# Designing a nanobody against a Pseudomonas DUF3077 domain-containing protein

Target sequence: MPYPRTNRHARRQYRHSDVLTLLLHNQHAIAAAIEELALWAKSTGSSEAHENAITALATLDVNASAITAGILKLRQ

Starting nanobody (both chains are numbered sequentially, without an antibody scheme): QVQLQESGGGSVQAGGSLTLSCAASGYTSRIYVMGWFRQAPGKENEGVAAIRTADGETTYADSVKGRFTISRDNAKDTVYLRMNSLKPEDTAIYYCASKKRRRLDFDNFKYWGQGTQVTVSS

Here is the predicted structure of the unmutated complex.
């Protein structure tokens, strides 16, 4: 359903798959930031925090792959 | 364990366009950033463009901003460098590279292609 705007042809309509894609991209940016902090933690002697963070990042990779496949199916 | 193969190099006249391709193979599941570097005769290797594979976020060297575009095929481990408005100073061997670190910058690239020559004549 289009929304009223001064330039209707420039207005973007959001599909559910577009919103999910944006959320997934935010997750990737957050993961990159966490990886940098985890590497810093290792460099300062906090190896347990580093290991826990890296384990969580691996879980994010697996879930991101599943979410990506799901988004592609929604766009068929 | 990761192999990178560039293609698309060649000769063009100044103002022309060229697109480079790079296909990754092997253990690619944890490649988080792919990018392009170049080495001109008598100069140091420099980063040109990089892309984070997961979200498509990009970064560019100042010398190529607005002229070059890095992109990625979401279904493949392939990246492209579209080069427009080429100048003689863009003449270099272009290398595809990748890393298993998420930070989007030109540091810590570990896997490198063999290079493809781009020559821009006046």
């Amino acid at each position: 359903m289009p929304y009223p705007r001064t330039n209707r042809h420039a207005r973007r309509q959001y599909r559910h798959s577009d919103v999910l894609t944006l959320l997934l991209h935010n997750q990737h940016a957050i993961a990159a930031a966490i990886e940098e902090l985890a590497l810093w933690a290792k460099s300062t002697g906090s190896s347990e925090a580093h290991e826990n963070a890296i384990t969580a990042l691996a879980t994010l990779d697996v879930n991101a792959s599943a979410i990506t496949a799901g988004i592609l199916k929604l766009r068929q | 364990q990761v192999q990178l193969q560039e293609s698309g190099g060649g000769s063009v006249q100044a103002g022309g366009s060229l697109t480079l391709s790079c296909a990754a193979s092997g253990y690619t599941s944890r490649i988080y950033v792919m990018g392009w570097f170049r080495q001109a005769p008598g100069k140091e290797n420099e980063g040109v463009a990089a892309i984070r594979t997961a979200d498509g976020e990009t970064t560019y060297a100042d010398s190529v901003k607005g002229r070059f575009t890095i992109s990625r095929d979401n279904a493949k481990d392939t990246v492209y460098l579209r080069m427009n408005s080429l100048k003689p100073e863009d003449t270099a061997i272009y290398y595809c590279a990748s890393k298993k670190r998420r930070r989007l910058d030109f540091d810590n690239f570990k896997y490198w292609g063999q290079g493809t020559q781009v020559t821009v004549s006046s």

Every structure and outcome described here comes from computation, and no affinity has been measured.

## Design 1: Glu57Leu

It is through Glu57Leu that the binder is first modified, and its predicted affinity for the target rises. Neither side chain at this CDR2 position touches the target steadily, so contacts do not explain the gain. Removing a negative charge may help, but that is an inference. This design becomes the parent sequence, on which later changes are made.

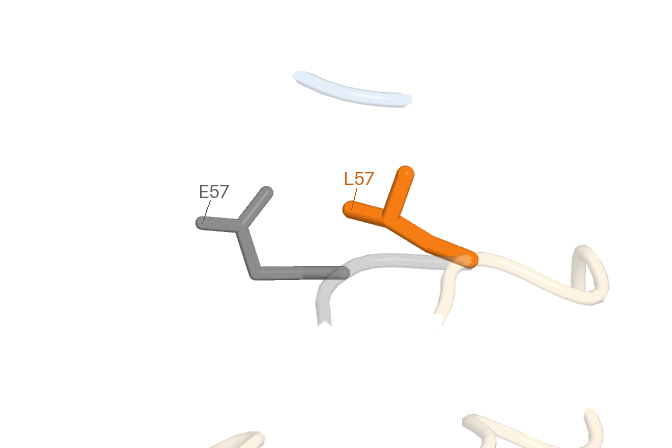
Glu57Leu has no target residue near enough to draw; close-ups show old side chains in gray, new ones in orange and target residues in blue. Throughout, dashed lines are the polar contacts of just the one model drawn; the text follows the consensus of the predictions, so the two can differ.

## Design 2: Arg52Trp

If the binder undergoes Arg52Trp, its complex with the target is expected to form about as readily. In CDR2, arginine rests against target His28, while the broad tryptophan ring also reaches His25 and Ala29. Binder Asp55 now meets target Leu24, and binder Leu57 meets target His25. The wider contact brings no clear benefit, and the parent sequence stands.

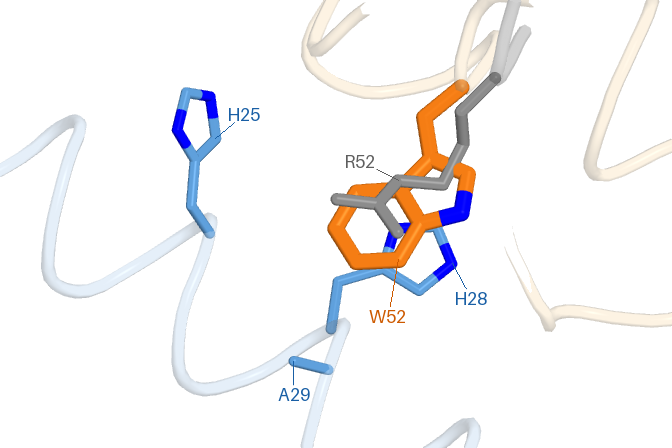
Arg52Trp is shown with target His25, His28 and Ala29.

## Design 3: Asp55Glu

Once Asp55Glu is in the sequence, predicted affinity is higher. Both CDR2 side chains lie against target His25 and His28, but only aspartate hydrogen-bonds to His25. Glutamate keeps the charge and adds a methylene group, which may ease the fit, although the contacts offer no clear reason. The change joins the parent sequence.

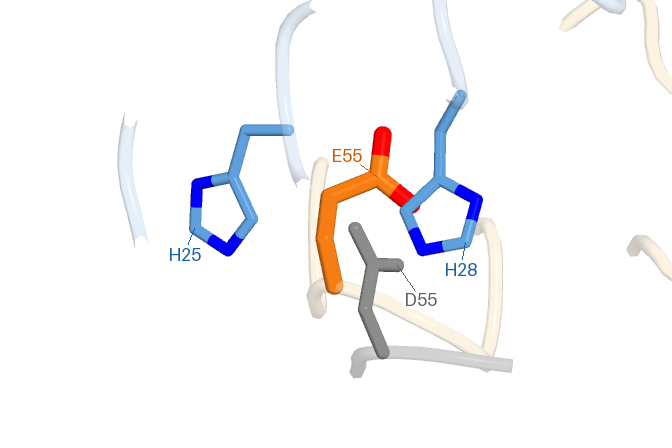
Asp55Glu is shown with target His25 and His28.

## Design 4: Arg101Ile

The binder is next modified through Arg101Ile, and its modelled affinity falls sharply. This CDR3 arginine forms a salt bridge with target Glu36 and leans on Leu39. Isoleucine, shorter and uncharged, only grazes Glu35. A salt bridge appears between binder Arg30 and target Asp61 but evidently cannot compensate. The change is dropped.

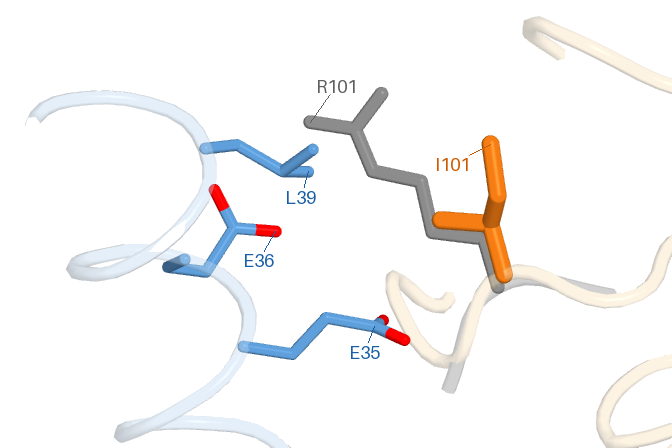
Arg101Ile is shown with target Glu35, Glu36 and Leu39.

## Design 5: Arg102Asn

If the binder undergoes Arg102Asn, the complex is predicted to form far less readily. Arg102 in CDR3 lies along target Ala31, Ala32, Glu35 and Leu57, forms salt bridges with Glu35 and Asp61, and hydrogen-bonds to Glu35 through backbone. With asparagine, the binder has no reliable placement. The long, forked, positive side chain probably matters, and arginine stays.

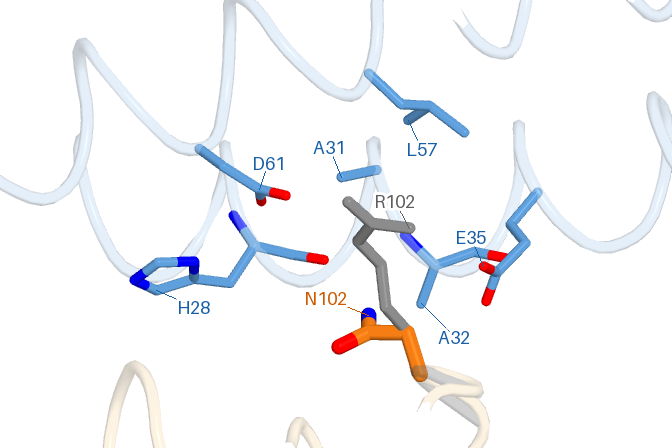
Arg102Asn is laid onto the parent's pose beside target His28, Ala31, Ala32, Glu35, Leu57 and Asp61.

## Design 6: Arg52Lys/Arg101Phe/Arg102Lys

With Arg52Lys/Arg101Phe/Arg102Lys in the sequence, computed affinity is much lower. Binder Arg52 only brushes the target in the parent sequence, whereas Arg101 and Arg102 together engage target Glu35, Glu36 and Asp61. Replacing that pair is the likely cause, but the new pose is uncertain and the effects cannot be separated. None of the changes is kept.

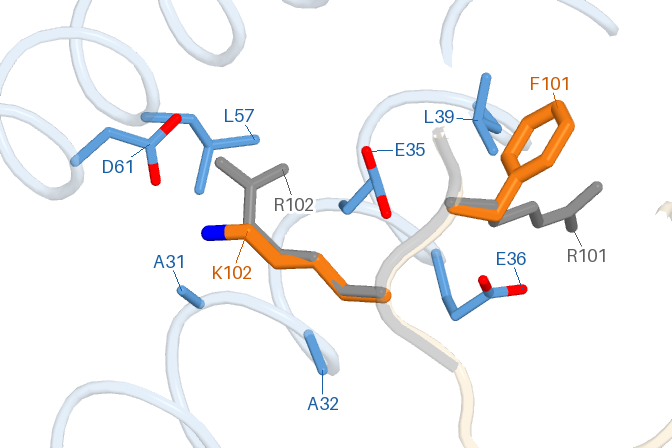
Arg101Phe and Arg102Lys are laid onto the parent's pose near target Glu35, Glu36, Leu39, Leu57 and Asp61.

## Design 7: Arg101Gly

It is through Arg101Gly that the binder is altered here, and its predicted affinity drops steeply. Glycine has no side chain to pair with target Glu36 or cover Leu39, and no trustworthy complex emerges. As with isoleucine, the loss of charge and reach is a plausible cause. The parent sequence stands.

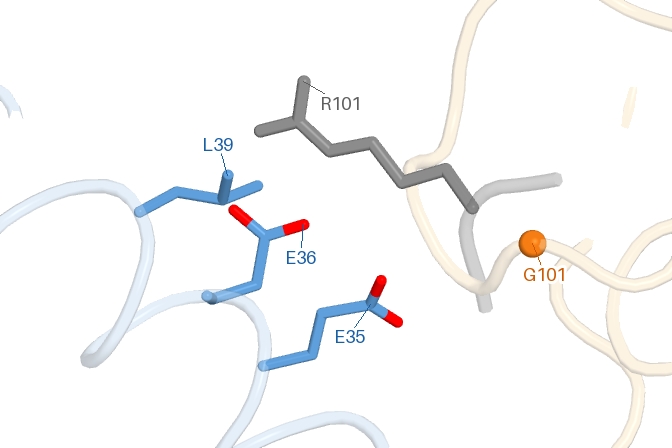
Arg101Gly is shown with target Glu35, Glu36 and Leu39.

## Design 8: Arg30Asp/Arg52Leu/Arg101Tyr

If the binder undergoes Arg30Asp/Arg52Leu/Arg101Tyr, the complex is expected to form much less readily. Binder Arg30, in CDR1, lightly touches target Asp61, which an aspartate could repel. Leucine replaces the loosely engaged Arg52, and tyrosine cannot reproduce the salt bridge from Arg101 to target Glu36. The pose is unresolved, no single change can be blamed, and all are discarded.

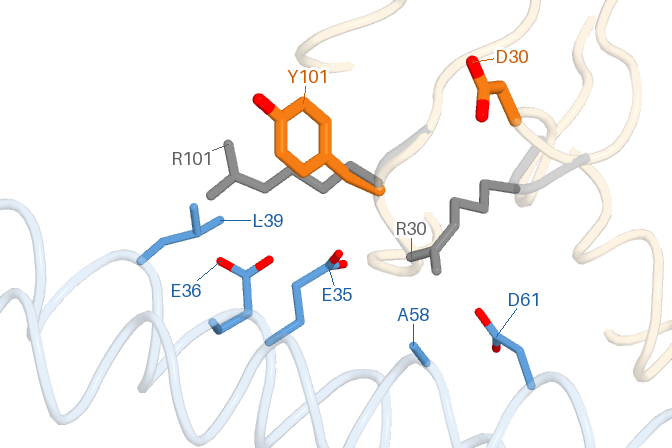
Arg30Asp and Arg101Tyr are laid onto the parent's pose near target Glu35, Glu36, Leu39, Ala58 and Asp61.

## Design 9: Tyr32His/Lys100Tyr/Arg103Lys

Once Tyr32His/Lys100Tyr/Arg103Lys is in the sequence, predicted affinity is lower. In CDR1, histidine preserves the hydrogen bond from Tyr32 to target Asp61 but loses the packing against it. In CDR3, Lys103 still touches target Glu36 but lacks arginine's salt bridge, while position 100 skims Glu35 either way. Either loss could contribute, and the design is set aside.

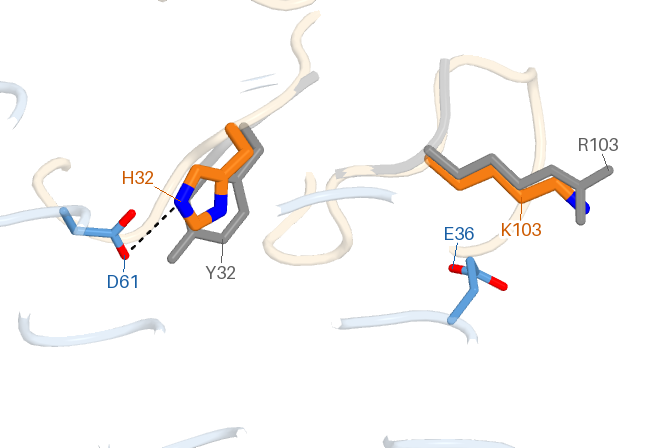
Tyr32His and Arg103Lys are shown with target Glu36 and Asp61.

## Design 10: Tyr32Phe/Arg52Gln/Ala54Lys

The binder is modified through Tyr32Phe/Arg52Gln/Ala54Lys, and its computed affinity falls a long way. Phenylalanine, lacking the hydroxyl, rests on target Asp61 without a hydrogen bond. The pose shifts: binder Gln52 hydrogen-bonds to target His28, and CDR2 position 54 leaves His28 to touch Asp61 and make a backbone hydrogen bond with Thr68.

Meanwhile, binder Glu55 loses its packing on target His25, and binder Arg103 its salt bridge with Glu36. These losses appear to outweigh the new contacts, and the parent sequence is retained.

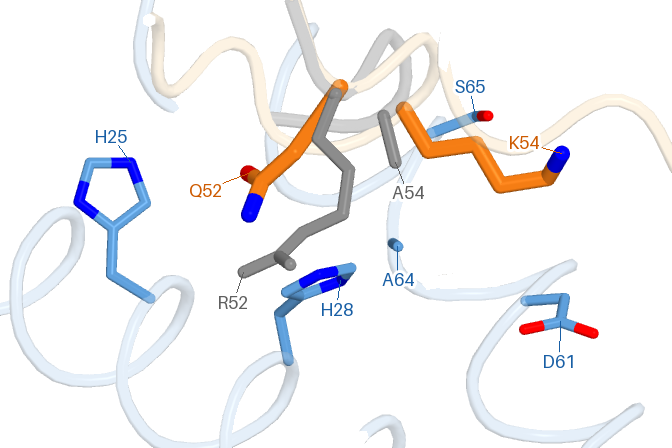
Arg52Gln and Ala54Lys are shown near target His25, His28, Asp61, Ala64 and Ser65, with the parent laid onto the new pose.

## Design 11: Lys100Asn

If the binder undergoes Lys100Asn, the complex is predicted to form about as readily. Lysine and asparagine alike make only glancing contact with target Glu35, so the charge at this CDR3 position seems to contribute little. The change is not carried forward.

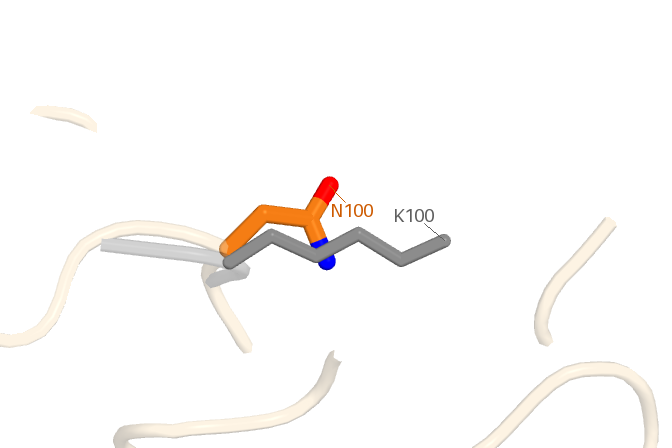
Lys100Asn is shown with no target residue close enough to draw.

## Design 12: Arg30Gly/Arg52Trp/Glu55Gly

Once Arg30Gly/Arg52Trp/Glu55Gly is in the sequence, predicted affinity is higher. Binder position 30 gives up its faint contact with target Asp61, and the pose shifts. Where Arg52 merely brushed target His28, Ala29 and Ala32, tryptophan settles against Leu24, His25, His28 and Ala64 and hydrogen-bonds to His28. Binder Gly55 trades glutamate's packing on both histidines for a backbone hydrogen bond with His25.

Elsewhere, binder Ala54 leaves target His28 and gains a backbone hydrogen bond with Thr68. Binder Leu57 meets target His25, and binder Arg102 adds a backbone hydrogen bond with His28. Since Arg52Trp alone was neutral in an earlier parent, glycine at 55 may make room for the ring, but no design isolates that effect. All three changes enter the parent sequence.

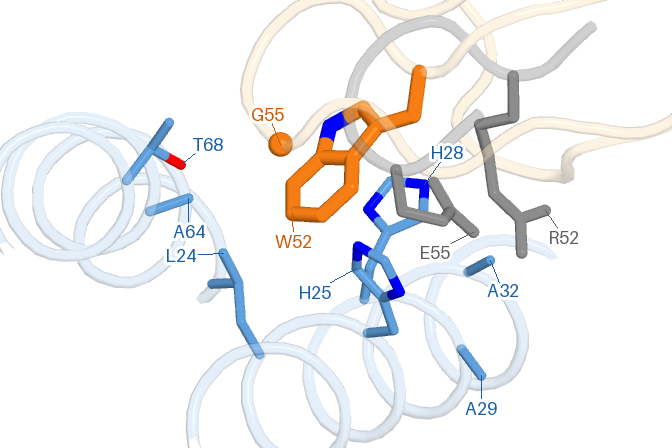
Arg52Trp and Glu55Gly are shown with target Leu24, His25, His28, Ala29, Ala32, Ala64 and Thr68.

## Design 13: Arg102Lys

It is through Arg102Lys that the new parent sequence is modified, and its predicted affinity falls sharply. The binder can no longer be placed with confidence, although lysine keeps the positive charge. Its single amino group probably cannot span target Glu35 and Asp61 as arginine's flat guanidinium group does. Arginine remains.

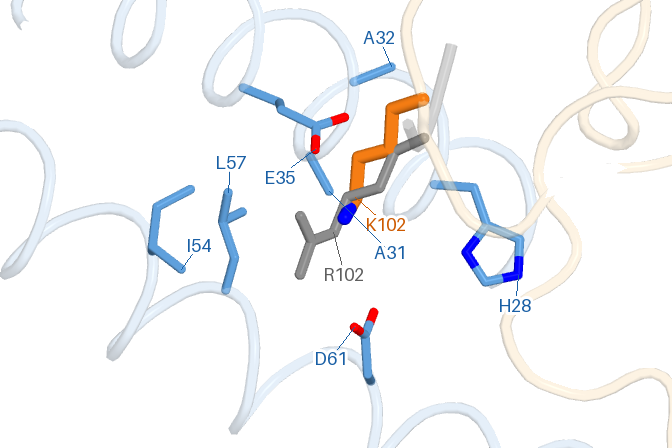
Arg102Lys is shown with target His28, Ala31, Ala32, Glu35, Ile54, Leu57 and Asp61.

## Design 14: Arg102Pro

If the binder undergoes Arg102Pro, the complex is expected to form far less readily. Proline cannot make the salt bridges to target Glu35 and Asp61, and its ring may also disturb the backbone hydrogen bonds with His28 and Glu35. No dependable pose results, and the change is rejected.

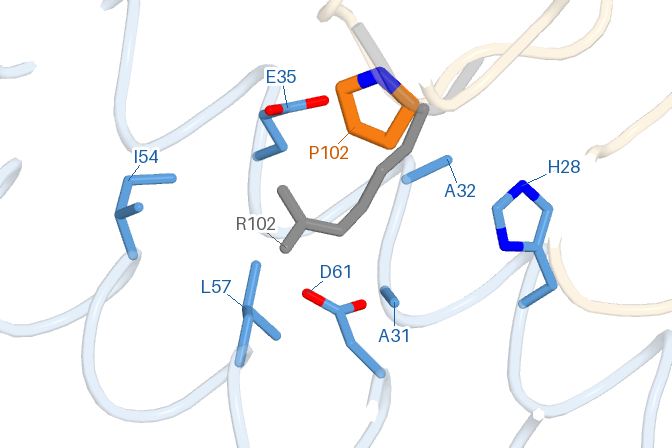
Arg102Pro is laid onto the parent's pose beside target His28, Ala31, Ala32, Glu35, Ile54, Leu57 and Asp61.

## Design 15: Arg102Tyr

Once Arg102Tyr is in the sequence, modelled affinity is far lower, and the binder's placement is doubtful. Tyrosine offers bulk and a hydroxyl, but no charge for target Glu35 and Asp61. Taken with asparagine, lysine and proline, this suggests that the site needs arginine's shape and charge together. The parent sequence stands.

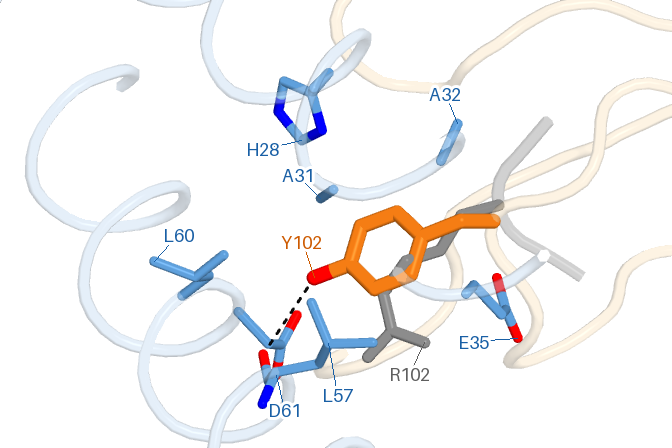
Arg102Tyr is shown with target His28, Ala31, Ala32, Glu35, Leu57, Leu60 and Asp61.

## Design 16: Arg101Gly

Applied to the current parent sequence, Arg101Gly lowers predicted affinity sharply. Removing the side chain that engages target Glu36 and Leu39 again leaves no convincing pose, so the remodelled CDR2 apparently cannot make up for it. The change is dropped.

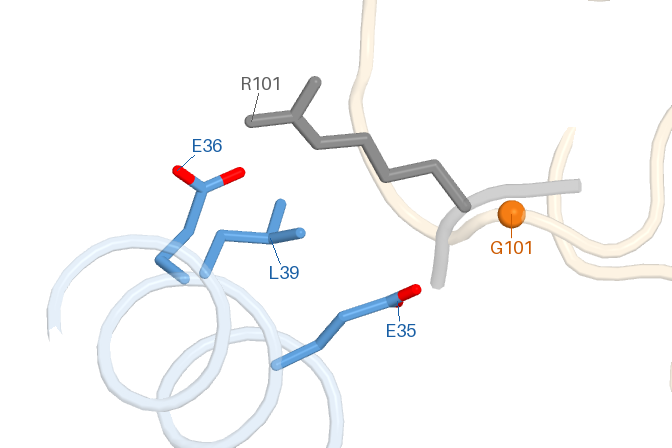
Arg101Gly is shown with target Glu35, Glu36 and Leu39.

## What the target wants from a binder

Design 12 is the best overall, differing from the start by Arg30Gly/Arg52Trp/Asp55Gly/Glu57Leu. Its interface is modelled with confidence, and its predicted binding is far better than that of the starting nanobody.

Final sequence: QVQLQESGGGSVQAGGSLTLSCAASGYTSGIYVMGWFRQAPGKENEGVAAIWTAGGLTTYADSVKGRFTISRDNAKDTVYLRMNSLKPEDTAIYYCASKKRRRLDFDNFKYWGQGTQVTVSS

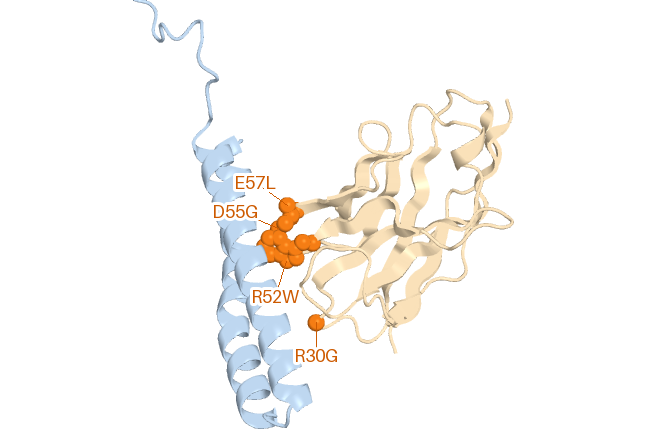
The final complex shows the target in pale blue and the binder in pale orange, with side chains that differ from the start as orange spheres.

The predictions favor a run of CDR3 arginines facing the acidic residues on the target's helices. Binder Arg102 links target Glu35 and Asp61 while lying along nonpolar surface, and binder Arg101 pairs with Glu36 and covers Leu39. Binder Arg103 also pairs with Glu36, and binder Tyr32 offers Asp61 both a ring and a hydroxyl. The case for these last two is weaker, because they are changed only in combinations.

Around target Leu24, His25 and His28, the predictions favor an uncharged CDR2 face: a large aromatic at binder position 52, small residues at 54 and 55, and leucine at 57. Tryptophan's advantage appears only alongside the glycines at 30 and 55. Positive charge at binder positions 30 and 100 seems dispensable.

Above all, the predictions argue against replacing binder Arg101 with an uncharged residue, replacing Arg102 even with lysine, or gaining new contacts at the expense of the CDR3 salt bridges.